Designing an antibody Fv against a gammaproteobacterial aminopeptidase

We begin with an arginine. It sits on a helix of our target, an aminopeptidase from Gammaproteobacteria, and both chains of the starting antibody reach it, meeting it with a tryptophan, a glutamate and a threonine. Everything said here about structures and binding is inferred by computation, and none of it is measured.

The target, which may be one domain of the enzyme: MLKKDKVKVIDEELNDEKISRFLTLKPYGDESEDFHILTRAYRGLPIPYFERFLEMFLAEKRDINAKNAKGISFMASIEGNVRFPEFVEILKQNGAQ

The starting Fv: VH: QVQLVQSGAEVKKPGASVKVSCKASGYTINKYWLSWVRQAPGQGLEWMGVIGQDYLTEYAQKLQGRVTMTTDTSTSTAYMELRSLRSDDTAVYYCAREEFFGTGVWGQGTTVTVSS VL: DIQMTQSPSSLSASVGDRVTITCRASEDVIDFLSWYQQKPGKAPKLLIYAASKLQTGVPSRFSGSGSGTDFTLTISSLQPEDFATYYCQQNFDPTTFGQGTKLEIK

Predicted starting complex, target first:
Amino acid sequence: MLKKDKVKVIDEELNDEKISRFLTLKPYGDESEDFHILTRAYRGLPIPYFERFLEMFLAEKRDINAKNAKGISFMASIEGNVRFPEFVEILKQNGAQ
Amino acid sequence: QVQLVQSGAEVKKPGASVKVSCKASGYTINKYWLSWVRQAPGQGLEWMGVIGQDYLTEYAQKLQGRVTMTTDTSTSTAYMELRSLRSDDTAVYYCAREEFFGTGVWGQGTTVTVSS
Amino acid sequence: DIQMTQSPSSLSASVGDRVTITCRASEDVIDFLSWYQQKPGKAPKLLIYAASKLQTGVPSRFSGSGSGTDFTLTISSLQPEDFATYYCQQNFDPTTFGQGTKLEIK
């Protein structure tokens, strides 16, 4: 269970206000805003905070199945190589395909 | 022991391309975000982009269209290709493994010189 | 892009001095801020991550503070091996480095 390696989690310093800042992110180009937000939250948030982020993301009625320019959803892009399979589990539990 | 070992120095002419390799050992490549960072002579560090998987990439705005980052899991090697080289692309190029909120493992650097 | 501005660009100090380097972000980067040390001809070395967390193996004389837009790296008592260039980095959106602070022996 604690083979999550050397990645450090800063959970006592990330509250809802800080997590919700990811919802304000804008893509550089024509990428879907929701895809960009999912990608950046995935890169920046450890598991408990990513789960909380998804609650906020869906509460704003954002598209968990948003796709990149090649028509690939966020979950599809990470499904085979996820360092923490819990991210895929959380996404599926929340309607990702 | 986690280690990133990069390819050797390169000398290129303007308009050419360069492809720098970064061989990872001690962990599974693609299970961590891998950044590329460059440093021109006498200058600071400049982030170029990051790759987590072959189609999860993000590049610095100024390099969009000129850079491609890939990985080959069968050889545990990451690559950064920079096209249409200019003299101001002369720099040391680093690969670096990201962890949450920080970048703790760096390659030794690859000097790329672009000159006529 | 979020601009990271370090102050000062360079400073001279003596062994035993307390040194403070600041980093200011053009937008709120929360705690997504790290500090690196770089010596000539070497790759950067991570000192501080998440604004204030000390990387494993880094001496406790290094400390980081701040949140949002204003961040500080402090070296409480300089040692000879601390003369180097220091960089801050945000990786909230997407990633940018400060321009660096060169710390020289006085």

HC and LC mark the antibody's heavy and light chains, each numbered sequentially. Our arginine is target Arg43, and around it lie other basic residues, including target Lys18, Arg21, Arg40 and Arg83, mixed with hydrophobic ones. Each trial modifies the running best, which at first is the starting design.

1. We change HC Val50 to Lys in CDR-H2 and HC Glu98 to Asp in CDR-H3. The valine grazes target Arg43, and the glutamate forms a salt bridge with it. Predicted affinity is far lower, so the starting design stays. The antibody adopts a different pose, and neither new residue keeps a steady hold on the target. Shortening the acid while placing a positive charge nearby plausibly makes a poor pocket for an arginine, though we cannot separate the two effects.

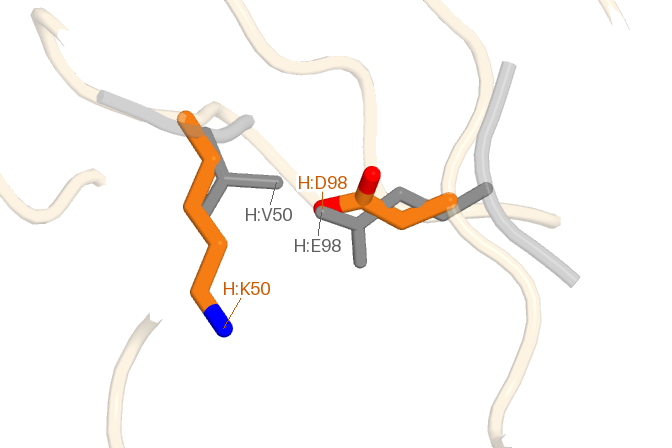
HC Val50 to Lys and HC Glu98 to Asp, with the old binder laid onto the new pose, old side chains in gray and new ones in orange; target residues, blue in the close-ups, are too distant to be drawn here. Throughout, dashed lines are the polar contacts of just the one model drawn; the text counts only contacts that most of the models share.

2. In CDR-L1 we take LC Phe32 to Tyr. The phenylalanine rests against target Phe22 and Gly44. This variant outperforms the start in silico and becomes the running best. The ring keeps both contacts and adds a hydrogen bond to the backbone of target Gly44. Elsewhere, HC Phe100 settles against target Arg43, and LC Asp1 hydrogen-bonds to target Tyr28. The likely advantage is that the hydroxyl finds a polar partner at no cost to the packing.

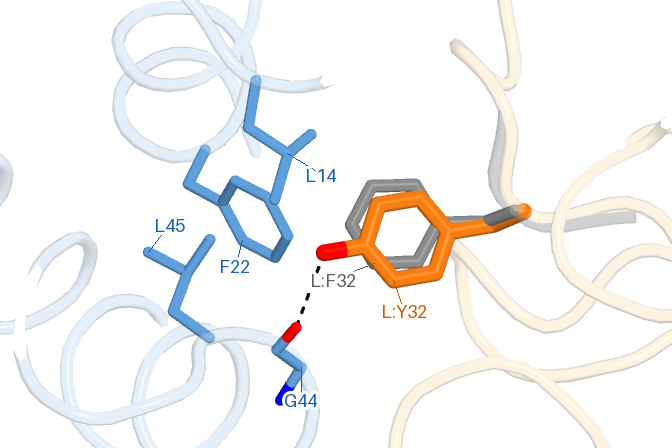
LC Phe32 to Tyr, with target Leu14, Phe22, Gly44 and Leu45.

3. At the same position we try LC Tyr32 to Asn, replacing the residue that lies against target Phe22 and bonds to Gly44. Predicted affinity is much lower, and the tyrosine stays. Asparagine only brushes those residues, and the backbone hydrogen bond disappears. New contacts with target Arg43 form elsewhere, while hydrogen bonds to target Asn81 and Arg83 are lost. Polarity alone seems insufficient here: the ring probably both fills the space and carries the hydroxyl to its partner.

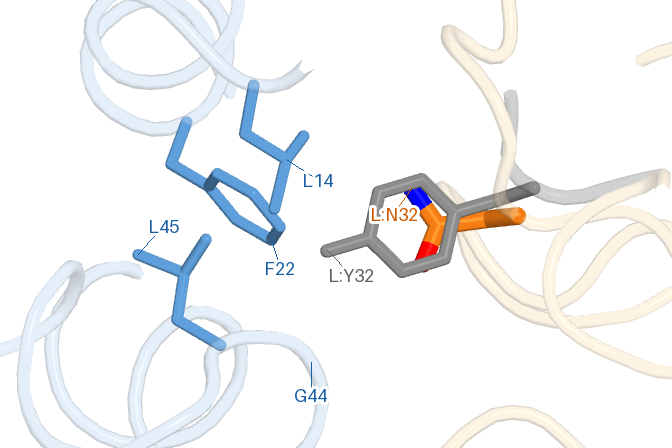
LC Tyr32 to Asn, beside target Phe22 and Gly44.

4. Next come LC Asp28 to Gly in CDR-L1 and LC Asp93 to Met in CDR-L3. LC Asp28 holds target Arg21 through a salt bridge and a backbone hydrogen bond, while LC Asp93 pairs with target Arg40 and touches Leu25. The variant underperforms badly in silico and is set aside. Its placement on the target is too uncertain for us to read new contacts. Removing two acids that face arginines is a reasonable explanation, and glycine may also loosen its loop.

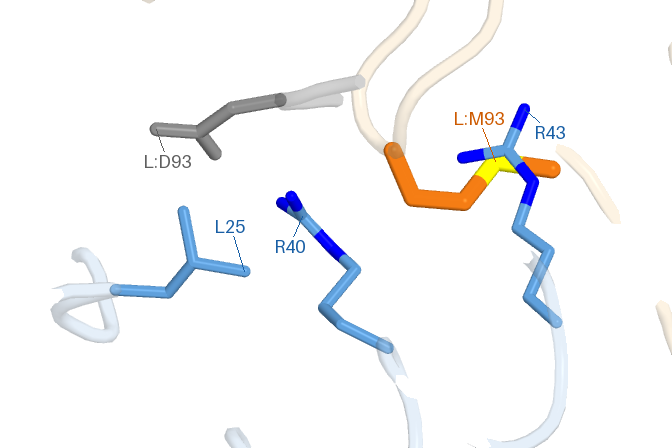
LC Asp93 to Met, with the variant laid onto the earlier design's pose near target Leu25, Arg40 and Arg43.

5. Now we pair LC Lys53 to Phe in CDR-L2 with LC Pro94 to Asp in CDR-L3. The lysine just reaches target Glu13, and the proline's backbone hydrogen-bonds to target Arg43. The result is a far lower predicted affinity, and we keep neither. The phenylalanine finds target Val9 and the aspartate bridges to target Arg40, but the pose shifts and polar contacts with target Arg83 and Tyr28 vanish. Proline may have held its loop in shape for Arg43, although either substitution could be responsible.

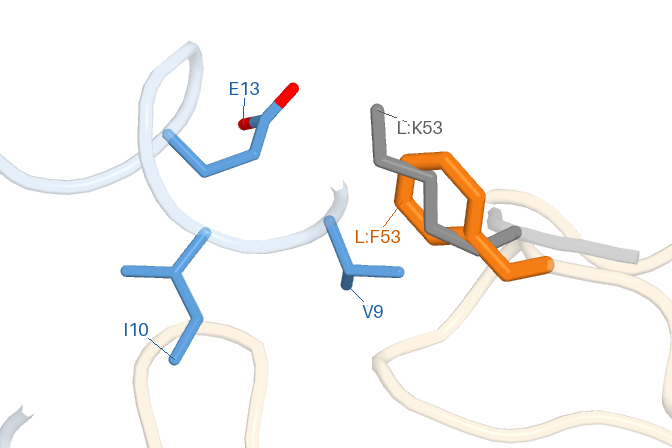
LC Lys53 to Phe, near target Val9, Ile10 and Glu13.

6. This trial takes LC Gln55 to His, in CDR-L2, where the glutamine has no consistent contact with the target. In silico it underperforms by a wide margin, leaving the running best unchanged. Histidine has no steady partner either, yet the pose moves and the heavy chain loses polar contacts with target Asn81 and Arg83. Direct contacts at this position do not explain the result; an indirect structural effect is possible.

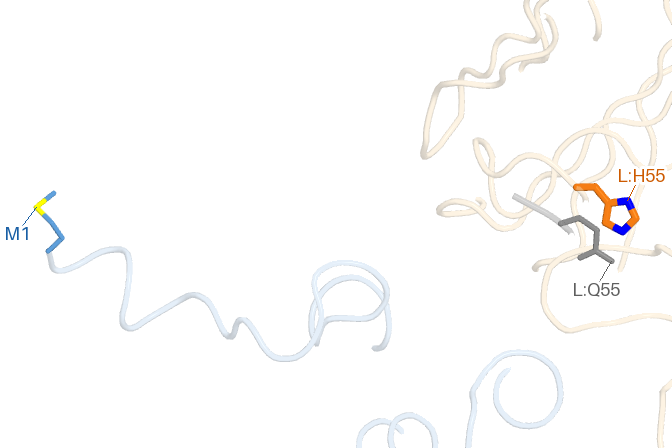
LC Gln55 to His, with target Met1.

7. Over in CDR-H2, we change HC Leu56 to Ile. The leucine nestles against target Phe35 and Tyr42. Predicted affinity is lower, so leucine remains. Isoleucine touches target Ser77 in place of the aromatic pair, and a hydrogen bond to target Asn81 is lost elsewhere. These side chains are isomers, but isoleucine branches closer to the backbone, which probably puts its bulk where it cannot meet the rings.

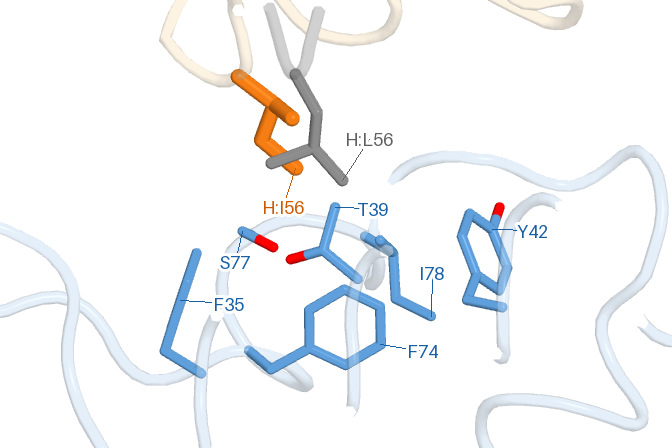
HC Leu56 to Ile, among target Phe35, Tyr42, Ser77 and Ile78.

8. We substitute in both first CDRs, HC Lys31 to Glu and LC Asp31 to Leu. The lysine lies against target Val82 and Arg83 and hydrogen-bonds to the Val82 backbone; the aspartate forms a salt bridge with target Lys18. Predicted affinity is higher, and both substitutions enter the running best. The glutamate still leans on target Arg83, while the leucine gives up the salt bridge to sit against target Ile10, Glu13 and Leu14. Covering that largely hydrophobic patch may help, as may removing a positive charge beside an arginine. The trial cannot tell us which matters more.

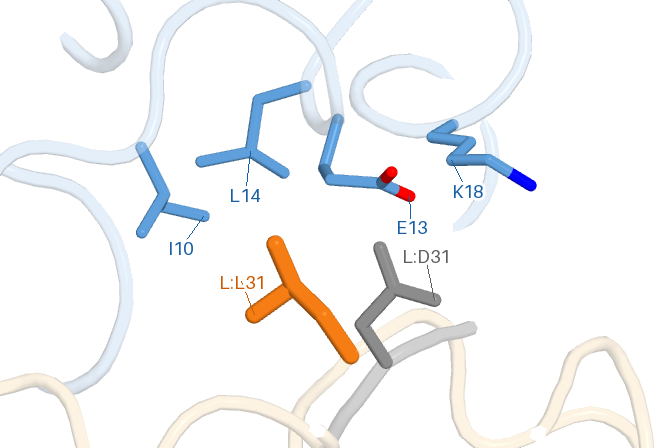
LC Asp31 to Leu, with target Ile10, Glu13, Leu14 and Lys18.

9. Back in CDR-H2, we take HC Tyr55 to Glu. The tyrosine lies along target Lys70 and Ile72, in a loop. Predicted affinity is essentially unchanged, and we retain tyrosine. Glutamate makes a salt bridge with target Lys70 and still touches Ile72, while neighboring HC Leu56 loses target Tyr42. The new charge pair appears to be worth about as much as the packing it costs.

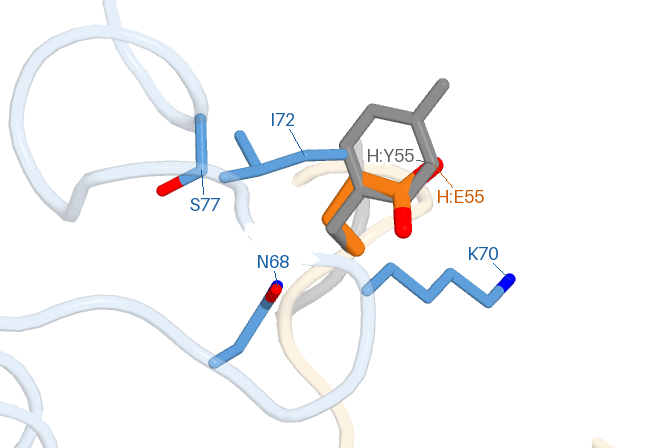
HC Tyr55 to Glu, beside target Lys70 and Ile72.

10. Here we try HC Leu56 to Val. In the running best, this leucine contacts target Phe35, Tyr42 and Ser77. Valine underperforms in silico and is dropped. It makes only glancing contact with target Thr39 and Ser77, and across the interface LC Pro94 loses its hydrogen bond to target Arg43. Like isoleucine, valine branches early and misses the aromatic pair, suggesting that leucine's shape and reach matter beyond its hydrophobicity.

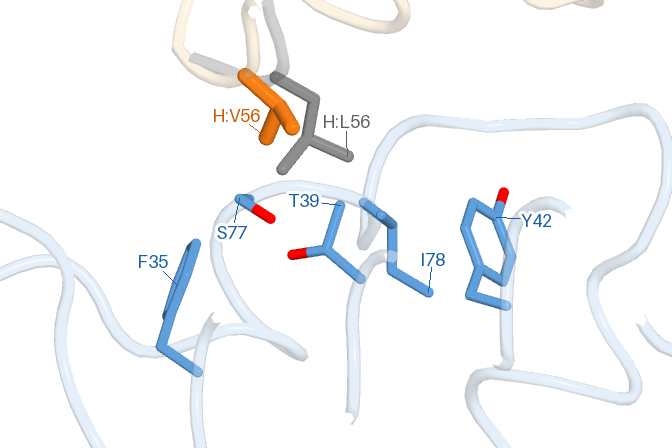
HC Leu56 to Val, with target Phe35, Thr39, Tyr42 and Ser77.

11. We combine HC Val50 to Ile with LC Leu31 to Ile. The valine is at the fringe of target Arg43, and the leucine covers target Ile10, Glu13 and Leu14. The variant performs about equally in silico, so the running best stands. Each isoleucine reproduces its predecessor's contacts. Elsewhere, HC Glu58 gains a salt bridge to target Arg43, while contacts with target Thr39, Asn81 and Arg83 slip away. Both positions seem to tolerate a similar aliphatic side chain.

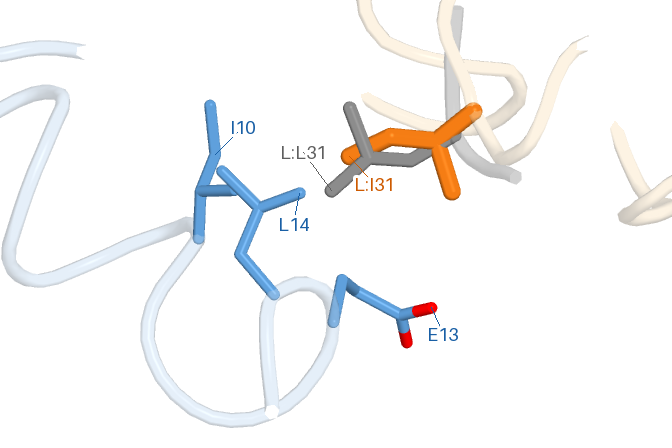
LC Leu31 to Ile, against target Ile10, Glu13 and Leu14.

12. In the framework we change LC Tyr49 to Trp. The tyrosine has no stable target contact in the running best. Predicted affinity hardly moves, and the substitution is not carried forward. The larger ring reaches target Lys6, but LC Leu31 loses target Ile10 and HC Gln53 loses target Asn81. A gain at the rim may simply be offset by these losses.

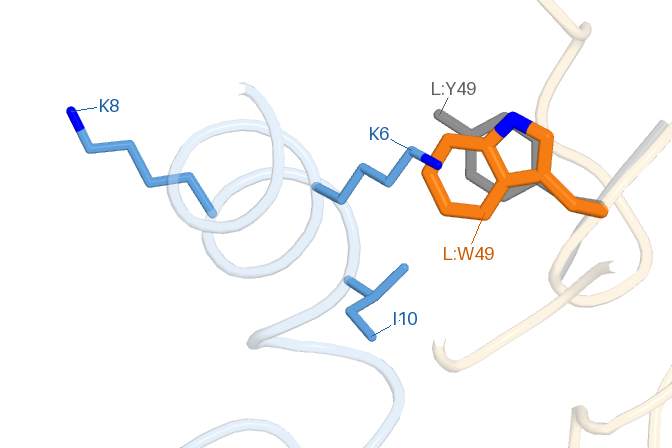
LC Tyr49 to Trp, near target Lys6, Lys8 and Ile10.

13. We introduce two aromatics, HC Glu99 to Trp in CDR-H3 and LC Leu31 to Tyr. The glutamate forms a salt bridge with target Arg83, and the leucine sits on the patch around target Ile10. Predicted affinity is far lower, and both are discarded. The pose shifts: tryptophan lies against target Lys8, and tyrosine keeps target Glu13 and Leu14 but misses Ile10. HC Tyr32 also lets go of target Arg83, despite new contacts in CDR-H2. The lost charge pair, the added bulk, or both may be to blame.

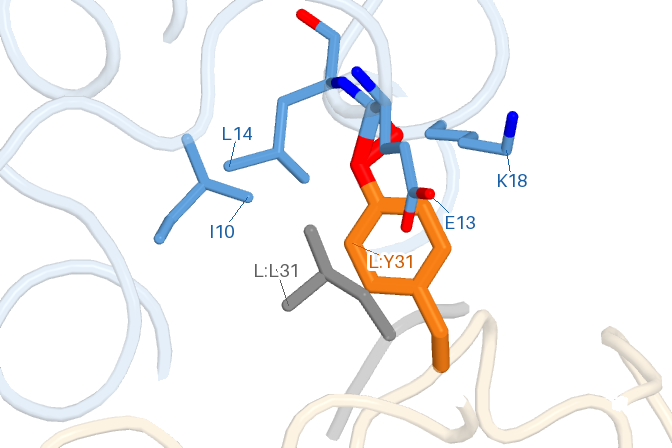
LC Leu31 to Tyr, with target Ile10, Glu13, Leu14 and Lys18.

14. We take HC Asp54 to Gln in CDR-H2, together with LC Tyr49 to Trp. The aspartate skims target Ser77, and the tyrosine has no regular partner. In silico the pair performs about as well as the running best, which we keep. Neither new residue engages the target steadily, and HC Tyr55 loses target Lys70 and Ile72. These peripheral positions probably contribute little.

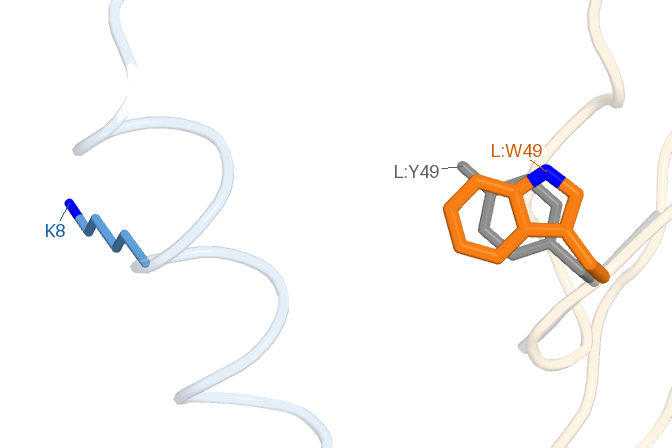
LC Tyr49 to Trp, with target Lys8.

15. This trial joins LC Tyr49 to Gln with LC Phe92 to Val in CDR-L3. The tyrosine is again without a steady partner, whereas the phenylalanine contacts target Arg21, Phe22 and Leu25 and makes a backbone hydrogen bond to target Arg40. Predicted affinity is lower, so neither is adopted. Glutamine finds no partner, and valine retains target Phe22 and Leu25 but loses both arginines. The contacts point to the missing phenylalanine ring, though no variant tests it alone.

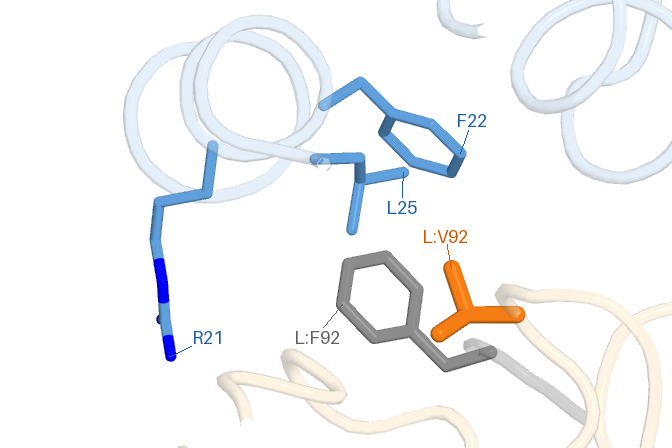
LC Phe92 to Val, among target Arg21, Phe22 and Leu25.

16. We change HC Glu58 to Tyr in CDR-H2 and HC Glu98 to Asp. These glutamates form salt bridges with target Arg40 and Arg43, respectively. The variant underperforms heavily in silico and is not kept. Tyrosine lies against target Tyr28, Glu31 and Thr39, giving up the bridge to Arg40, and HC Gln53 loses target Asn81. The aspartate does reach target Arg43 this time. The lost bridge is a plausible cause, but both variants carrying HC Asp98 fare poorly, so the shorter acid remains suspect too.

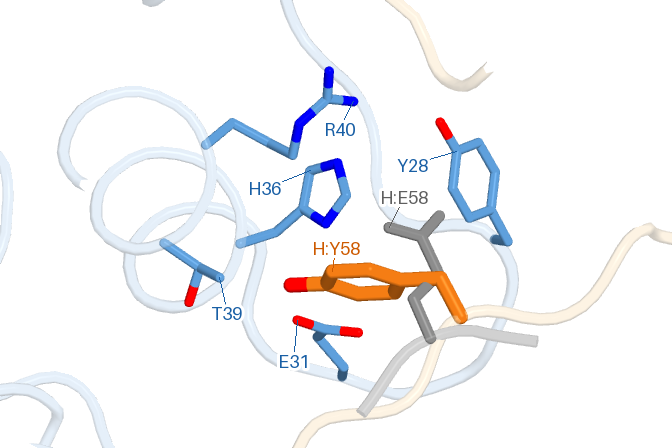
HC Glu58 to Tyr, with target Tyr28, Glu31, Thr39 and Arg40.

The best design overall comes from trial 8 and carries LC Phe32 to Tyr, HC Lys31 to Glu and LC Asp31 to Leu. Its predicted affinity is far higher than that of the start, and its interface is modelled with confidence.

Its sequence: VH: QVQLVQSGAEVKKPGASVKVSCKASGYTINEYWLSWVRQAPGQGLEWMGVIGQDYLTEYAQKLQGRVTMTTDTSTSTAYMELRSLRSDDTAVYYCAREEFFGTGVWGQGTTVTVSS VL: DIQMTQSPSSLSASVGDRVTITCRASEDVILYLSWYQQKPGKAPKLLIYAASKLQTGVPSRFSGSGSGTDFTLTISSLQPEDFATYYCQQNFDPTTFGQGTKLEIK

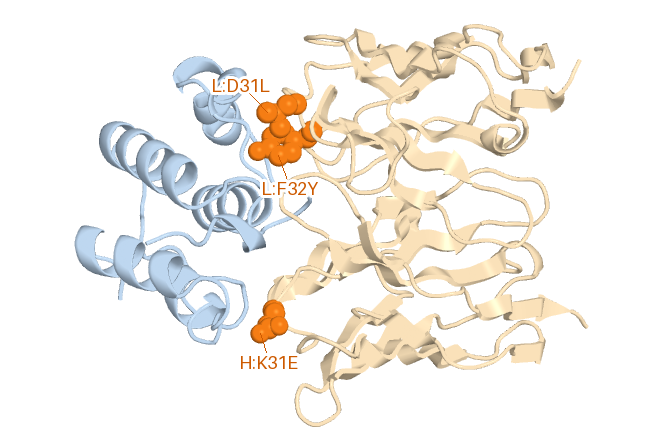
The whole final complex, with the target in pale blue, the binder in pale orange and the side chains that differ from the start as orange spheres.

So what does this target want? The predictions favor acids facing its arginines: HC Glu98 at target Arg43, HC Glu58 and LC Asp93 at target Arg40, HC Glu99 at target Arg83, and LC Asp28 beside target Arg21. That evidence comes from paired substitutions, so it supports the pattern more firmly than any one position.

Between the charges, they favor well-fitted rings and aliphatic side chains. The clearest cases are tyrosine at LC 32, for target Phe22 and the Gly44 backbone, and leucine at HC 56, for target Phe35 and Tyr42. Leucine or isoleucine at LC 31 suits the patch at target Ile10 and Leu14, and phenylalanine at LC 92 suits target Arg21, Phe22 and Leu25. HC Trp33 and Phe100 flank target Arg43 in the model but are never varied. HC 54, HC 55 and LC 49 appear more forgiving.

The predictions argue against stripping out those acids, shrinking the rings at LC 32 and LC 92, or putting an early-branching side chain at HC 56. They also counsel caution with lysine at HC 50, with replacing LC Pro94, and with histidine at LC 55, even though that position makes no steady contact with the target.